Antibody mutations against a DUF2188 domain-containing protein

The target was a DUF2188 domain-containing protein from Bacillales, possibly just one domain of it. Its site combined strands and loops, centered on an acidic stretch, with helical residues alongside.

Target sequence: MKTFSVVPDANETSWYVKLEDVAPEEVYGSKDDALSAAEQMAKENTPSKVEIRDKDDNIQEEKRF

Starting antibody Fv, VH and VL: VH: QVQLVQSGAEVKKPGSSVKVSCKASGGSVRNLAISWVRQAPGQGLEWMGWILPAFGSTNYAQKFQGRVIITADESSNTAYMELNSLKSEDTAVYYCAKDLSERLSPGRYRLNGAFDIWGQGTMVTVSS VL: DIVLTQTPLSLPVSLGDQASISCRSSQSLLKYVEYNNLHWYLQKPGQSPKLLIYKASNRASGVPDRFSGSGSGTDFTLKISRVEAEDLGVYFCSQGGEFFRTTFGAGTKLELK

Predicted starting complex, target first:
Amino acid sequence: MKTFSVVPDANETSWYVKLEDVAPEEVYGSKDDALSAAEQMAKENTPSKVEIRDKDDNIQEEKRF
Amino acid sequence: QVQLVQSGAEVKKPGSSVKVSCKASGGSVRNLAISWVRQAPGQGLEWMGWILPAFGSTNYAQKFQGRVIITADESSNTAYMELNSLKSEDTAVYYCAKDLSERLSPGRYRLNGAFDIWGQGTMVTVSS
Amino acid sequence: DIVLTQTPLSLPVSLGDQASISCRSSQSLLKYVEYNNLHWYLQKPGQSPKLLIYKASNRASGVPDRFSGSGSGTDFTLKISRVEAEDLGVYFCSQGGEFFRTTFGAGTKLELK
Repeated sequence: MKTFSVVPDANETSWYVKLEDVAPEEVYGSKDDALSAAEQMAKENTPSKVEIRDKDDNIQEEKRF
Repeated sequence: QVQLVQSGAEVKKPGSSVKVSCKASGGSVRNLAISWVRQAPGQGLEWMGWILPAFGSTNYAQKFQGRVIITADESSNTAYMELNSLKSEDTAVYYCAKDLSERLSPGRYRLNGAFDIWGQGTMVTVSS
Repeated sequence: DIVLTQTPLSLPVSLGDQASISCRSSQSLLKYVEYNNLHWYLQKPGQSPKLLIYKASNRASGVPDRFSGSGSGTDFTLKISRVEAEDLGVYFCSQGGEFFRTTFGAGTKLELK
């Protein structure tokens, strides 16, 4: 199962999509944009899940695909 | 074709602050990812931080966290780097540089970490 | 922080020589299996750095084809097939790391014998 994580920067002004622990290449200007991208990646790579994390790396919610 | 032109050399006393400007032309600073890099005399290159003006996002090297403030002003098409609590060790040439990055859409950048356009550098001397 | 170790620190050459400069990373720089986030710059005396190679092997715009980059993971090489006078100066490698937090190697001075 592949895990995609939506992660904010420390100031919560930009968002990243991480696949497992691989460093992200793209930076999103909103949580919703990052989440949409992560869900698209997850749908293309089932079985998978998307985790939404806060600035302290705590999981706030998750969705399986 | 983007160009970056920096403010002139400065001489500062220990404990003071400096604010170096980096004016963009040939493109809007809003669409750029700008990094600041310094080089002490006879030394190598040291990255200080970046700004994504479209998002208002910054990221600072740990060494400078709490002392550096990087900003951008879209109306003047200028990025700024402010370094506070100056010490003699802060004597260096300060460069602004543009990432190869491109803004893929209003809500998305692709960053490279590679700097294709550099300002001419600003010498900041901190002396007693 | 990711440490980049360049060797040699000084590389004396004659014009027309082939030159090879090494950059070793303390951690793998491979992102998403397709490329490495390692870049090369040349800085001539009194000038700003100039990007030569990005993502290990891509030449930047206007860079002559005598410059080539190779390597993957932790070990990277910049080669100059025939050194010209305009190639003299200090070469830096850099990496973009997680969240594009850049670090630089210490530099390699390419100079005449």

All structures and binding effects here were computed; none were measured. Numbering is sequential along each chain. Antibody residues carry VH or VL, and unprefixed residues are the target's. Each design was made from, and compared with, the best so far, called the parent.

At the start, CDR-H3 made backbone hydrogen bonds to E25, V27 and G29, while VH R108 formed a salt bridge with E26. VH F55 lay against V27, Y28 and G29, and VL F99 and VL F100 covered Y16, P24, E25 and V27.

Checked in silico, VL Y32->H looked like a wash. In CDR-L1, the tyrosine had grazed L19 and V22, whereas the histidine made a backbone hydrogen bond with A23. VH L104 reached E26, but VH S57 lost its hydrogen bonds to T13, so gains and losses may have canceled.

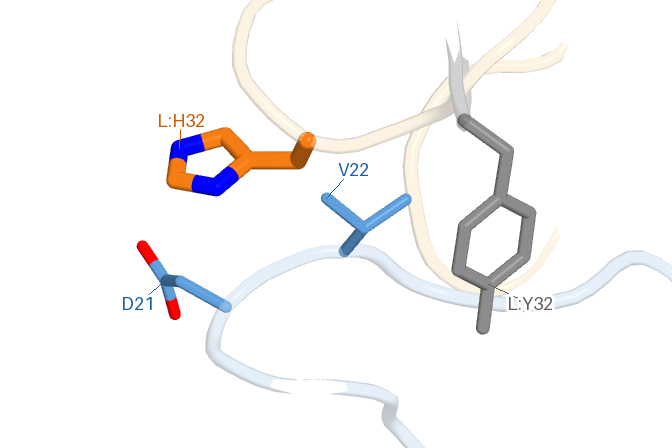
VL Y32->H near D21 and V22, with the old side chain gray, the new one orange and target residues blue. In every panel, a dashed line is a polar contact in that particular model; the text follows the consensus of the predictions, so the two can differ.

For VH G107->Q + VL F100->Y, predicted binding persisted about unchanged. The glutamine kept the glycine's backbone bond to G29 and added packing on D33. In CDR-L3, the more polar ring rested on Y16 instead of E25 and V27, and VL F99 left P24. Contacts seemed to have been merely traded.

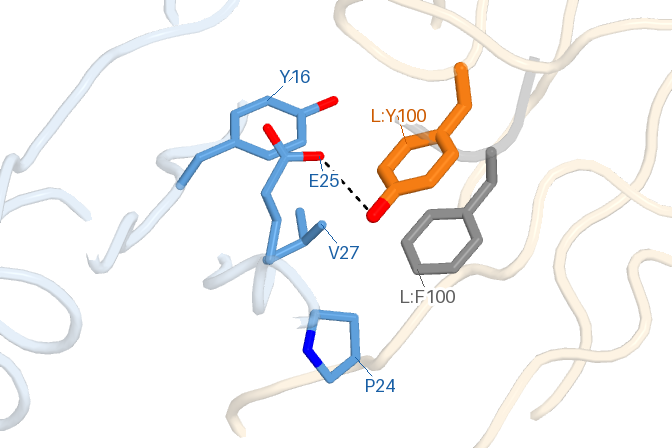
VL F100->Y with Y16, P24, E25 and V27.

VL N37->R made predicted binding stronger. The CDR-L1 asparagine had no lasting contact, but the longer arginine hydrogen-bonded to the backbone of P24. VL K55 gained a salt bridge to E25, VL Y32 a backbone bond to A23, and VH L104 packing on E26. A long, positive hydrogen-bond donor plausibly suited this acidic loop. This design became the parent.

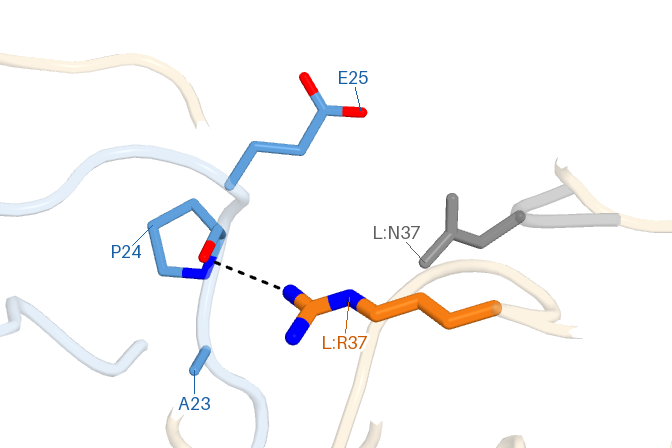
VL N37->R with A23, P24 and E25.

In silico, VH F55->R looked like a large downgrade. The CDR-H2 phenylalanine had covered V27, Y28 and G29; with arginine, no reliable pose emerged. That patch probably needed a flat, nonpolar partner, although the new contacts could not be examined.

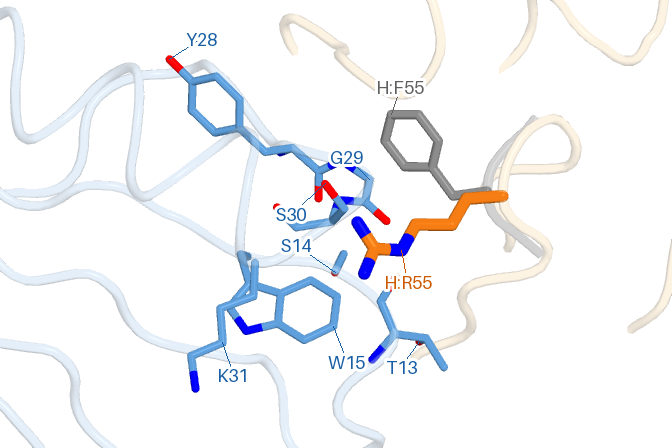
VH F55->R overlaid on the parent's pose, with nearby residues including Y28, G29 and S30.

With VL L30->V + VL A60->F, computed binding stayed about level. Neither position, in CDR-L1 and CDR-L2 respectively, held a steady contact before or after. VL E34 came near the like-charged E25 at no evident cost.

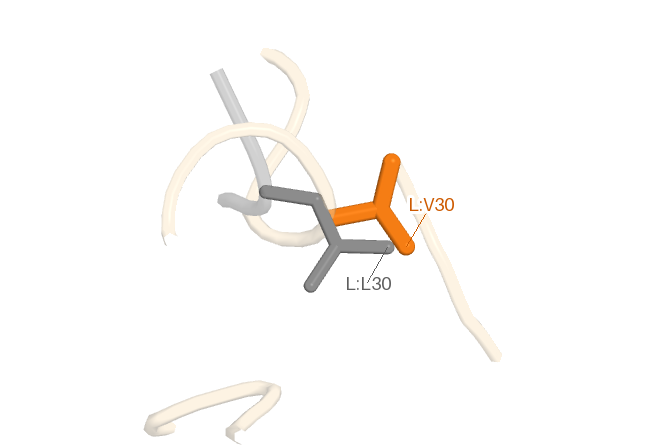
VL L30->V, with no target residue close enough to draw.

VL K31->G + VL E98->D left predicted binding essentially no different. The CDR-L1 glycine brushed E25, where the lysine had no steady contact, and the shorter CDR-L3 aspartate lost the glutamate's salt bridge to K18. VL F99 gained K18, and VL Y32 exchanged D21 and A23 for a backbone bond to E25, while VH L111 lost its own bond to E25. These shifts apparently balanced.

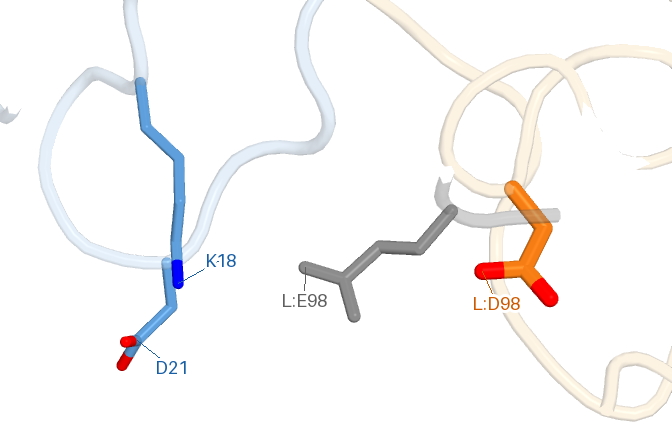
VL E98->D with K18 and D21.

Modeled next, VL Y32->N came out about even. The tyrosine had packed on D21 and bonded to the A23 backbone; the asparagine only skimmed V22. Together with the histidine design, this suggested that the position tolerated smaller polar residues.

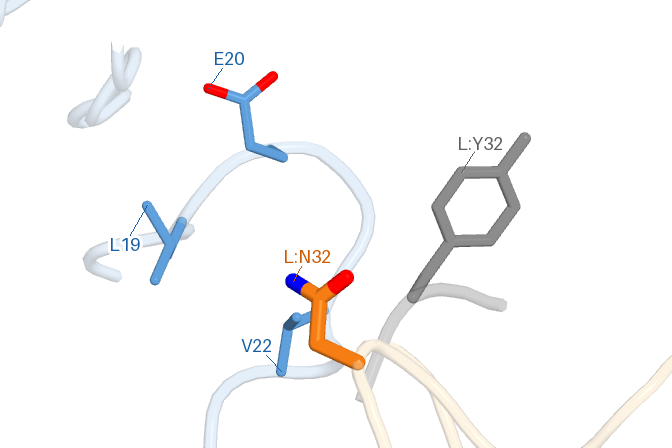
VL Y32->N with L19, E20 and V22.

For VH A33->V + VL L30->V, predicted binding improved. Neither the CDR-H1 nor the CDR-L1 position steadily touched the target, before or after. VH L52 left V27, VH S57 stopped packing on T13, and the VL K55 salt bridge to E25 disappeared, so contacts did not explain the gain. The valines may have shaped their loops, but neither was tried alone. Both passed into the new parent.

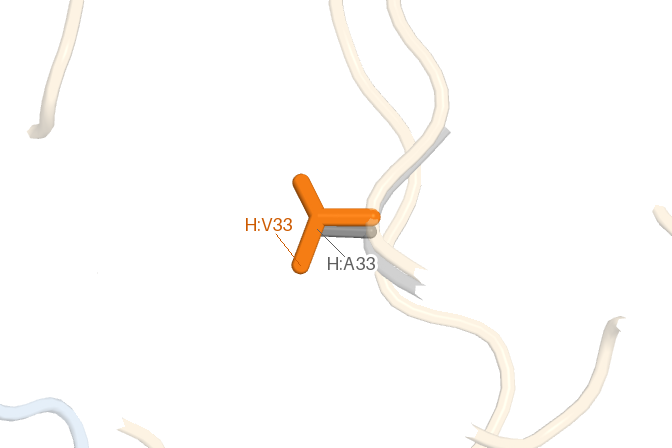
VH A33->V, with no target residue close enough to draw.

On this parent, VL K31->G + VL E98->D made computed binding stronger. The lysine had grazed D21, the glycine brushed V22 and E25, and the K18 salt bridge was again lost. VH R108 gained a hydrogen bond to Y28, VH R110 packed on E26, and VL R37 packed on E25, although E25 lost its bonds to VH R110 and VL Y35. The pair had been neutral earlier, so its value seemed to depend on the surrounding loops. This design became the parent.

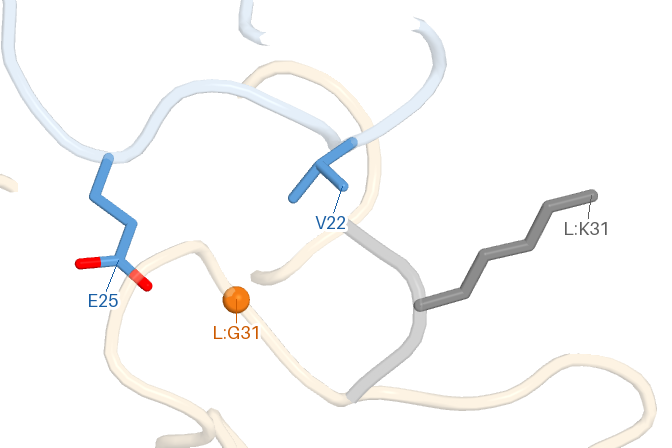
VL K31->G with V22 and E25.

Checked computationally, VH S57->L + VL V33->Y looked like a draw. In CDR-H2, leucine replaced serine's hydrogen bonds to T13 and S14 with packing on S14 and V27. In CDR-L1, tyrosine bonded to E25 and E26, where valine had only grazed E25. Possibly offsetting this, VH L104 left E26, VH L111 stopped packing on V27, and VH R108 lost its bond to Y28.

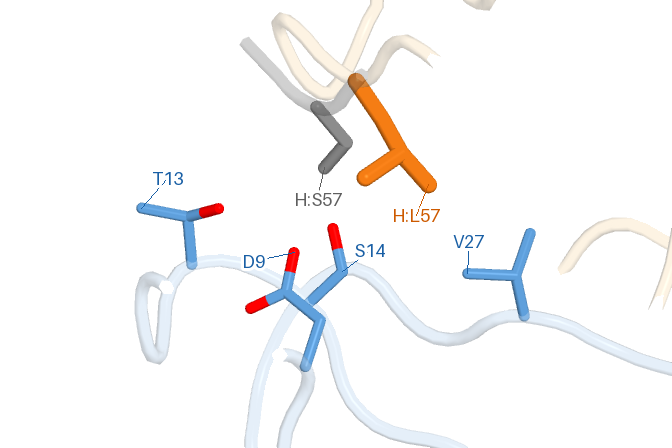
VH S57->L with D9, T13, S14 and V27.

For VL R37->S + VL F100->K, predicted binding deteriorated sharply. The short serine lost the arginine's hold on P24 and E25. The phenylalanine had spanned Y16 and P24 through V27, but the lysine touched only Y16. The VH R108 bond to Y28 and VL F99 packing on K18 also went. Losing either reach or aromatic surface could have hurt; this design could not separate them.

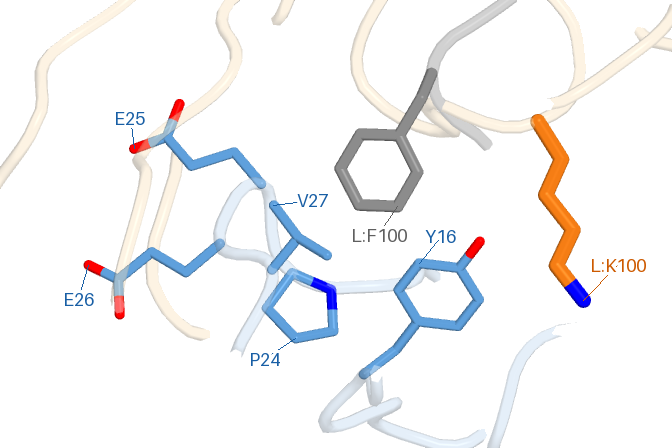
VL F100->K with Y16, P24, E25, E26 and V27.

VL E34->G made little difference to predicted binding. The CDR-L1 glutamate had no persistent contact and the glycine just brushed E25, so there was probably little repulsion to relieve.

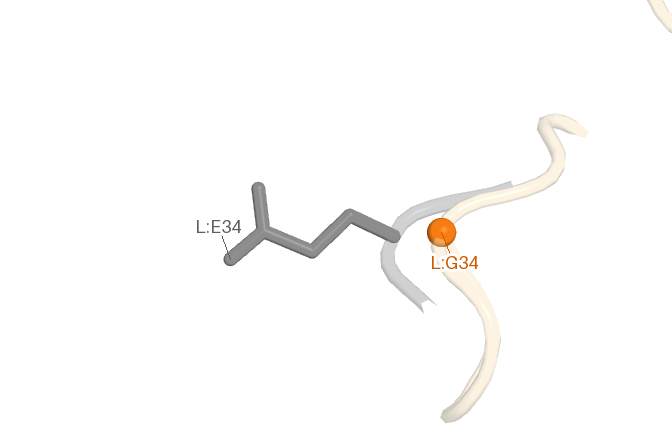
VL E34->G, with no target residue close enough to draw.

In silico, VL V33->N + VL Y35->E looked like a wash. The asparagine lost valine's light touch on E25, and the glutamate replaced tyrosine's packing on E25 with a nearby like charge. VH L111 also stopped packing on V27. A new salt bridge from VL R37 to E25 may have compensated.

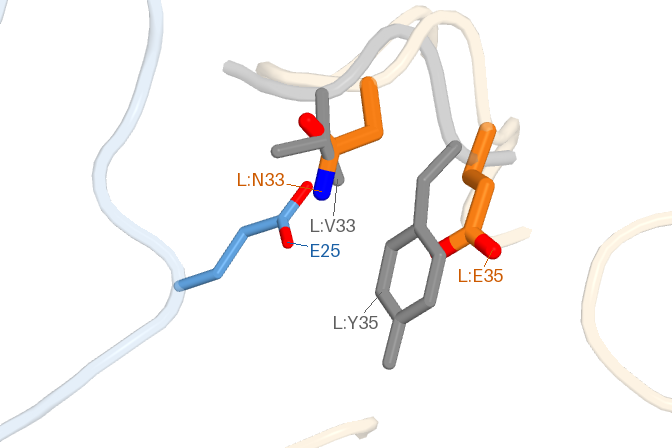
VL Y35->E and VL V33->N with E25.

With VH Y109->F, modeled binding deteriorated. This CDR-H3 residue kept its backbone bond to V27, and VH L52 regained V27, but VH L104 left E26 and VH R108 lost its bond to Y28. Since only a hydroxyl was removed, that group may have helped position the loop.

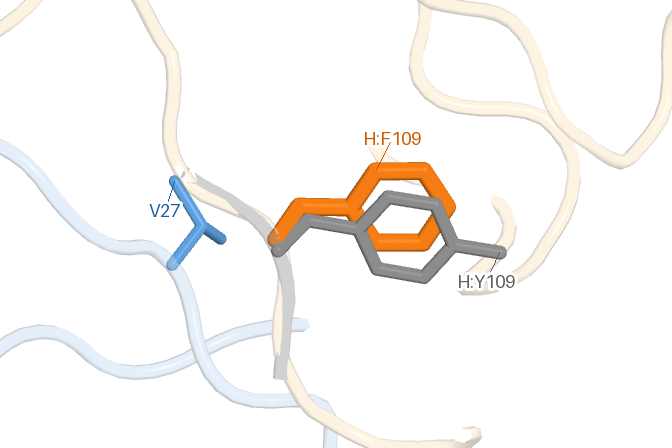
VH Y109->F with V27.

VH L104->R + VL G97->M made predicted binding much weaker. In CDR-H3, arginine turned leucine's packing on E26 into a salt bridge; in CDR-L3, methionine grazed A23 as glycine had. VH R108 gained packing on E26 but lost its bond to Y28, while VL F99 left K18 and VL F100 stopped packing on P24. Crowded arginines or the bulkier methionine could have disturbed the loops.

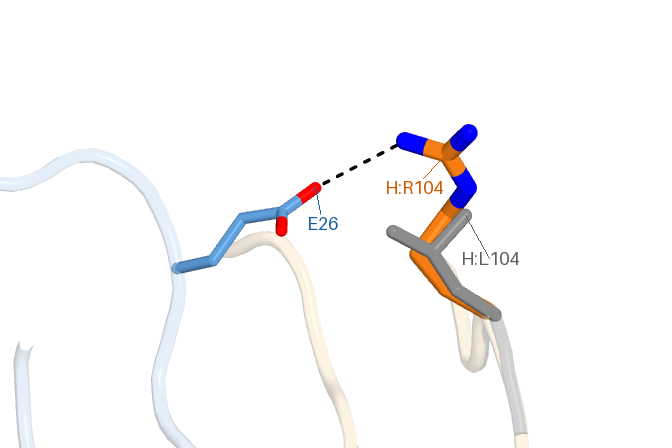
VH L104->R with E26.

The best design carried VH A33->V + VL L30->V + VL K31->G + VL N37->R + VL E98->D. It had a confidently modeled interface and was predicted to bind far better than the start.

Final sequence: VH: QVQLVQSGAEVKKPGSSVKVSCKASGGSVRNLVISWVRQAPGQGLEWMGWILPAFGSTNYAQKFQGRVIITADESSNTAYMELNSLKSEDTAVYYCAKDLSERLSPGRYRLNGAFDIWGQGTMVTVSS VL: DIVLTQTPLSLPVSLGDQASISCRSSQSLVGYVEYNRLHWYLQKPGQSPKLLIYKASNRASGVPDRFSGSGSGTDFTLKISRVEAEDLGVYFCSQGGDFFRTTFGAGTKLELK

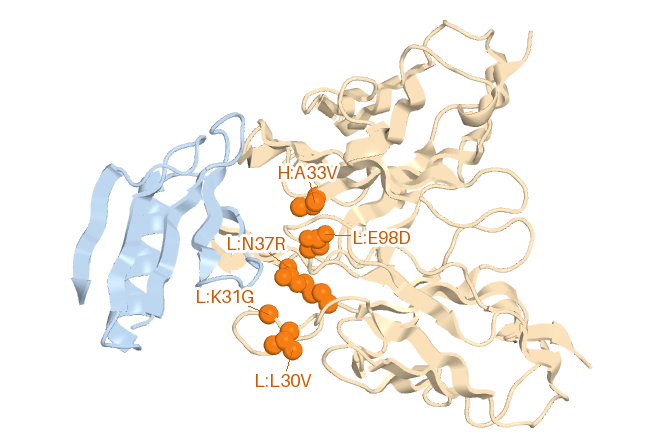
The final complex, with the target pale blue, the binder pale orange and mutated side chains as orange spheres.

The predictions favored a CDR-H3 whose backbone, at VH G107, VH Y109 and VH L111, paired with G29, V27 and E25, with tyrosine retained at VH 109 and arginines at VH 108 and VH 110 meeting E26. They favored an aromatic ring at VH 55 over V27 to G29, aromatics at VL 99 and VL 100 over Y16 and P24, and arginine at VL 37 reaching the P24 backbone. The valine pair helped, as did VL G31 with VL D98 once the valines were present, whereas VL 32 to 35 tolerated varied chemistry.

The predictions argued against adding positive charge simply because the site was acidic. Every design that put arginine or lysine in place of a nonpolar contact, at VH 55, VH 104 or VL 100, fared far worse, though only the VH 55 mutation was tried alone.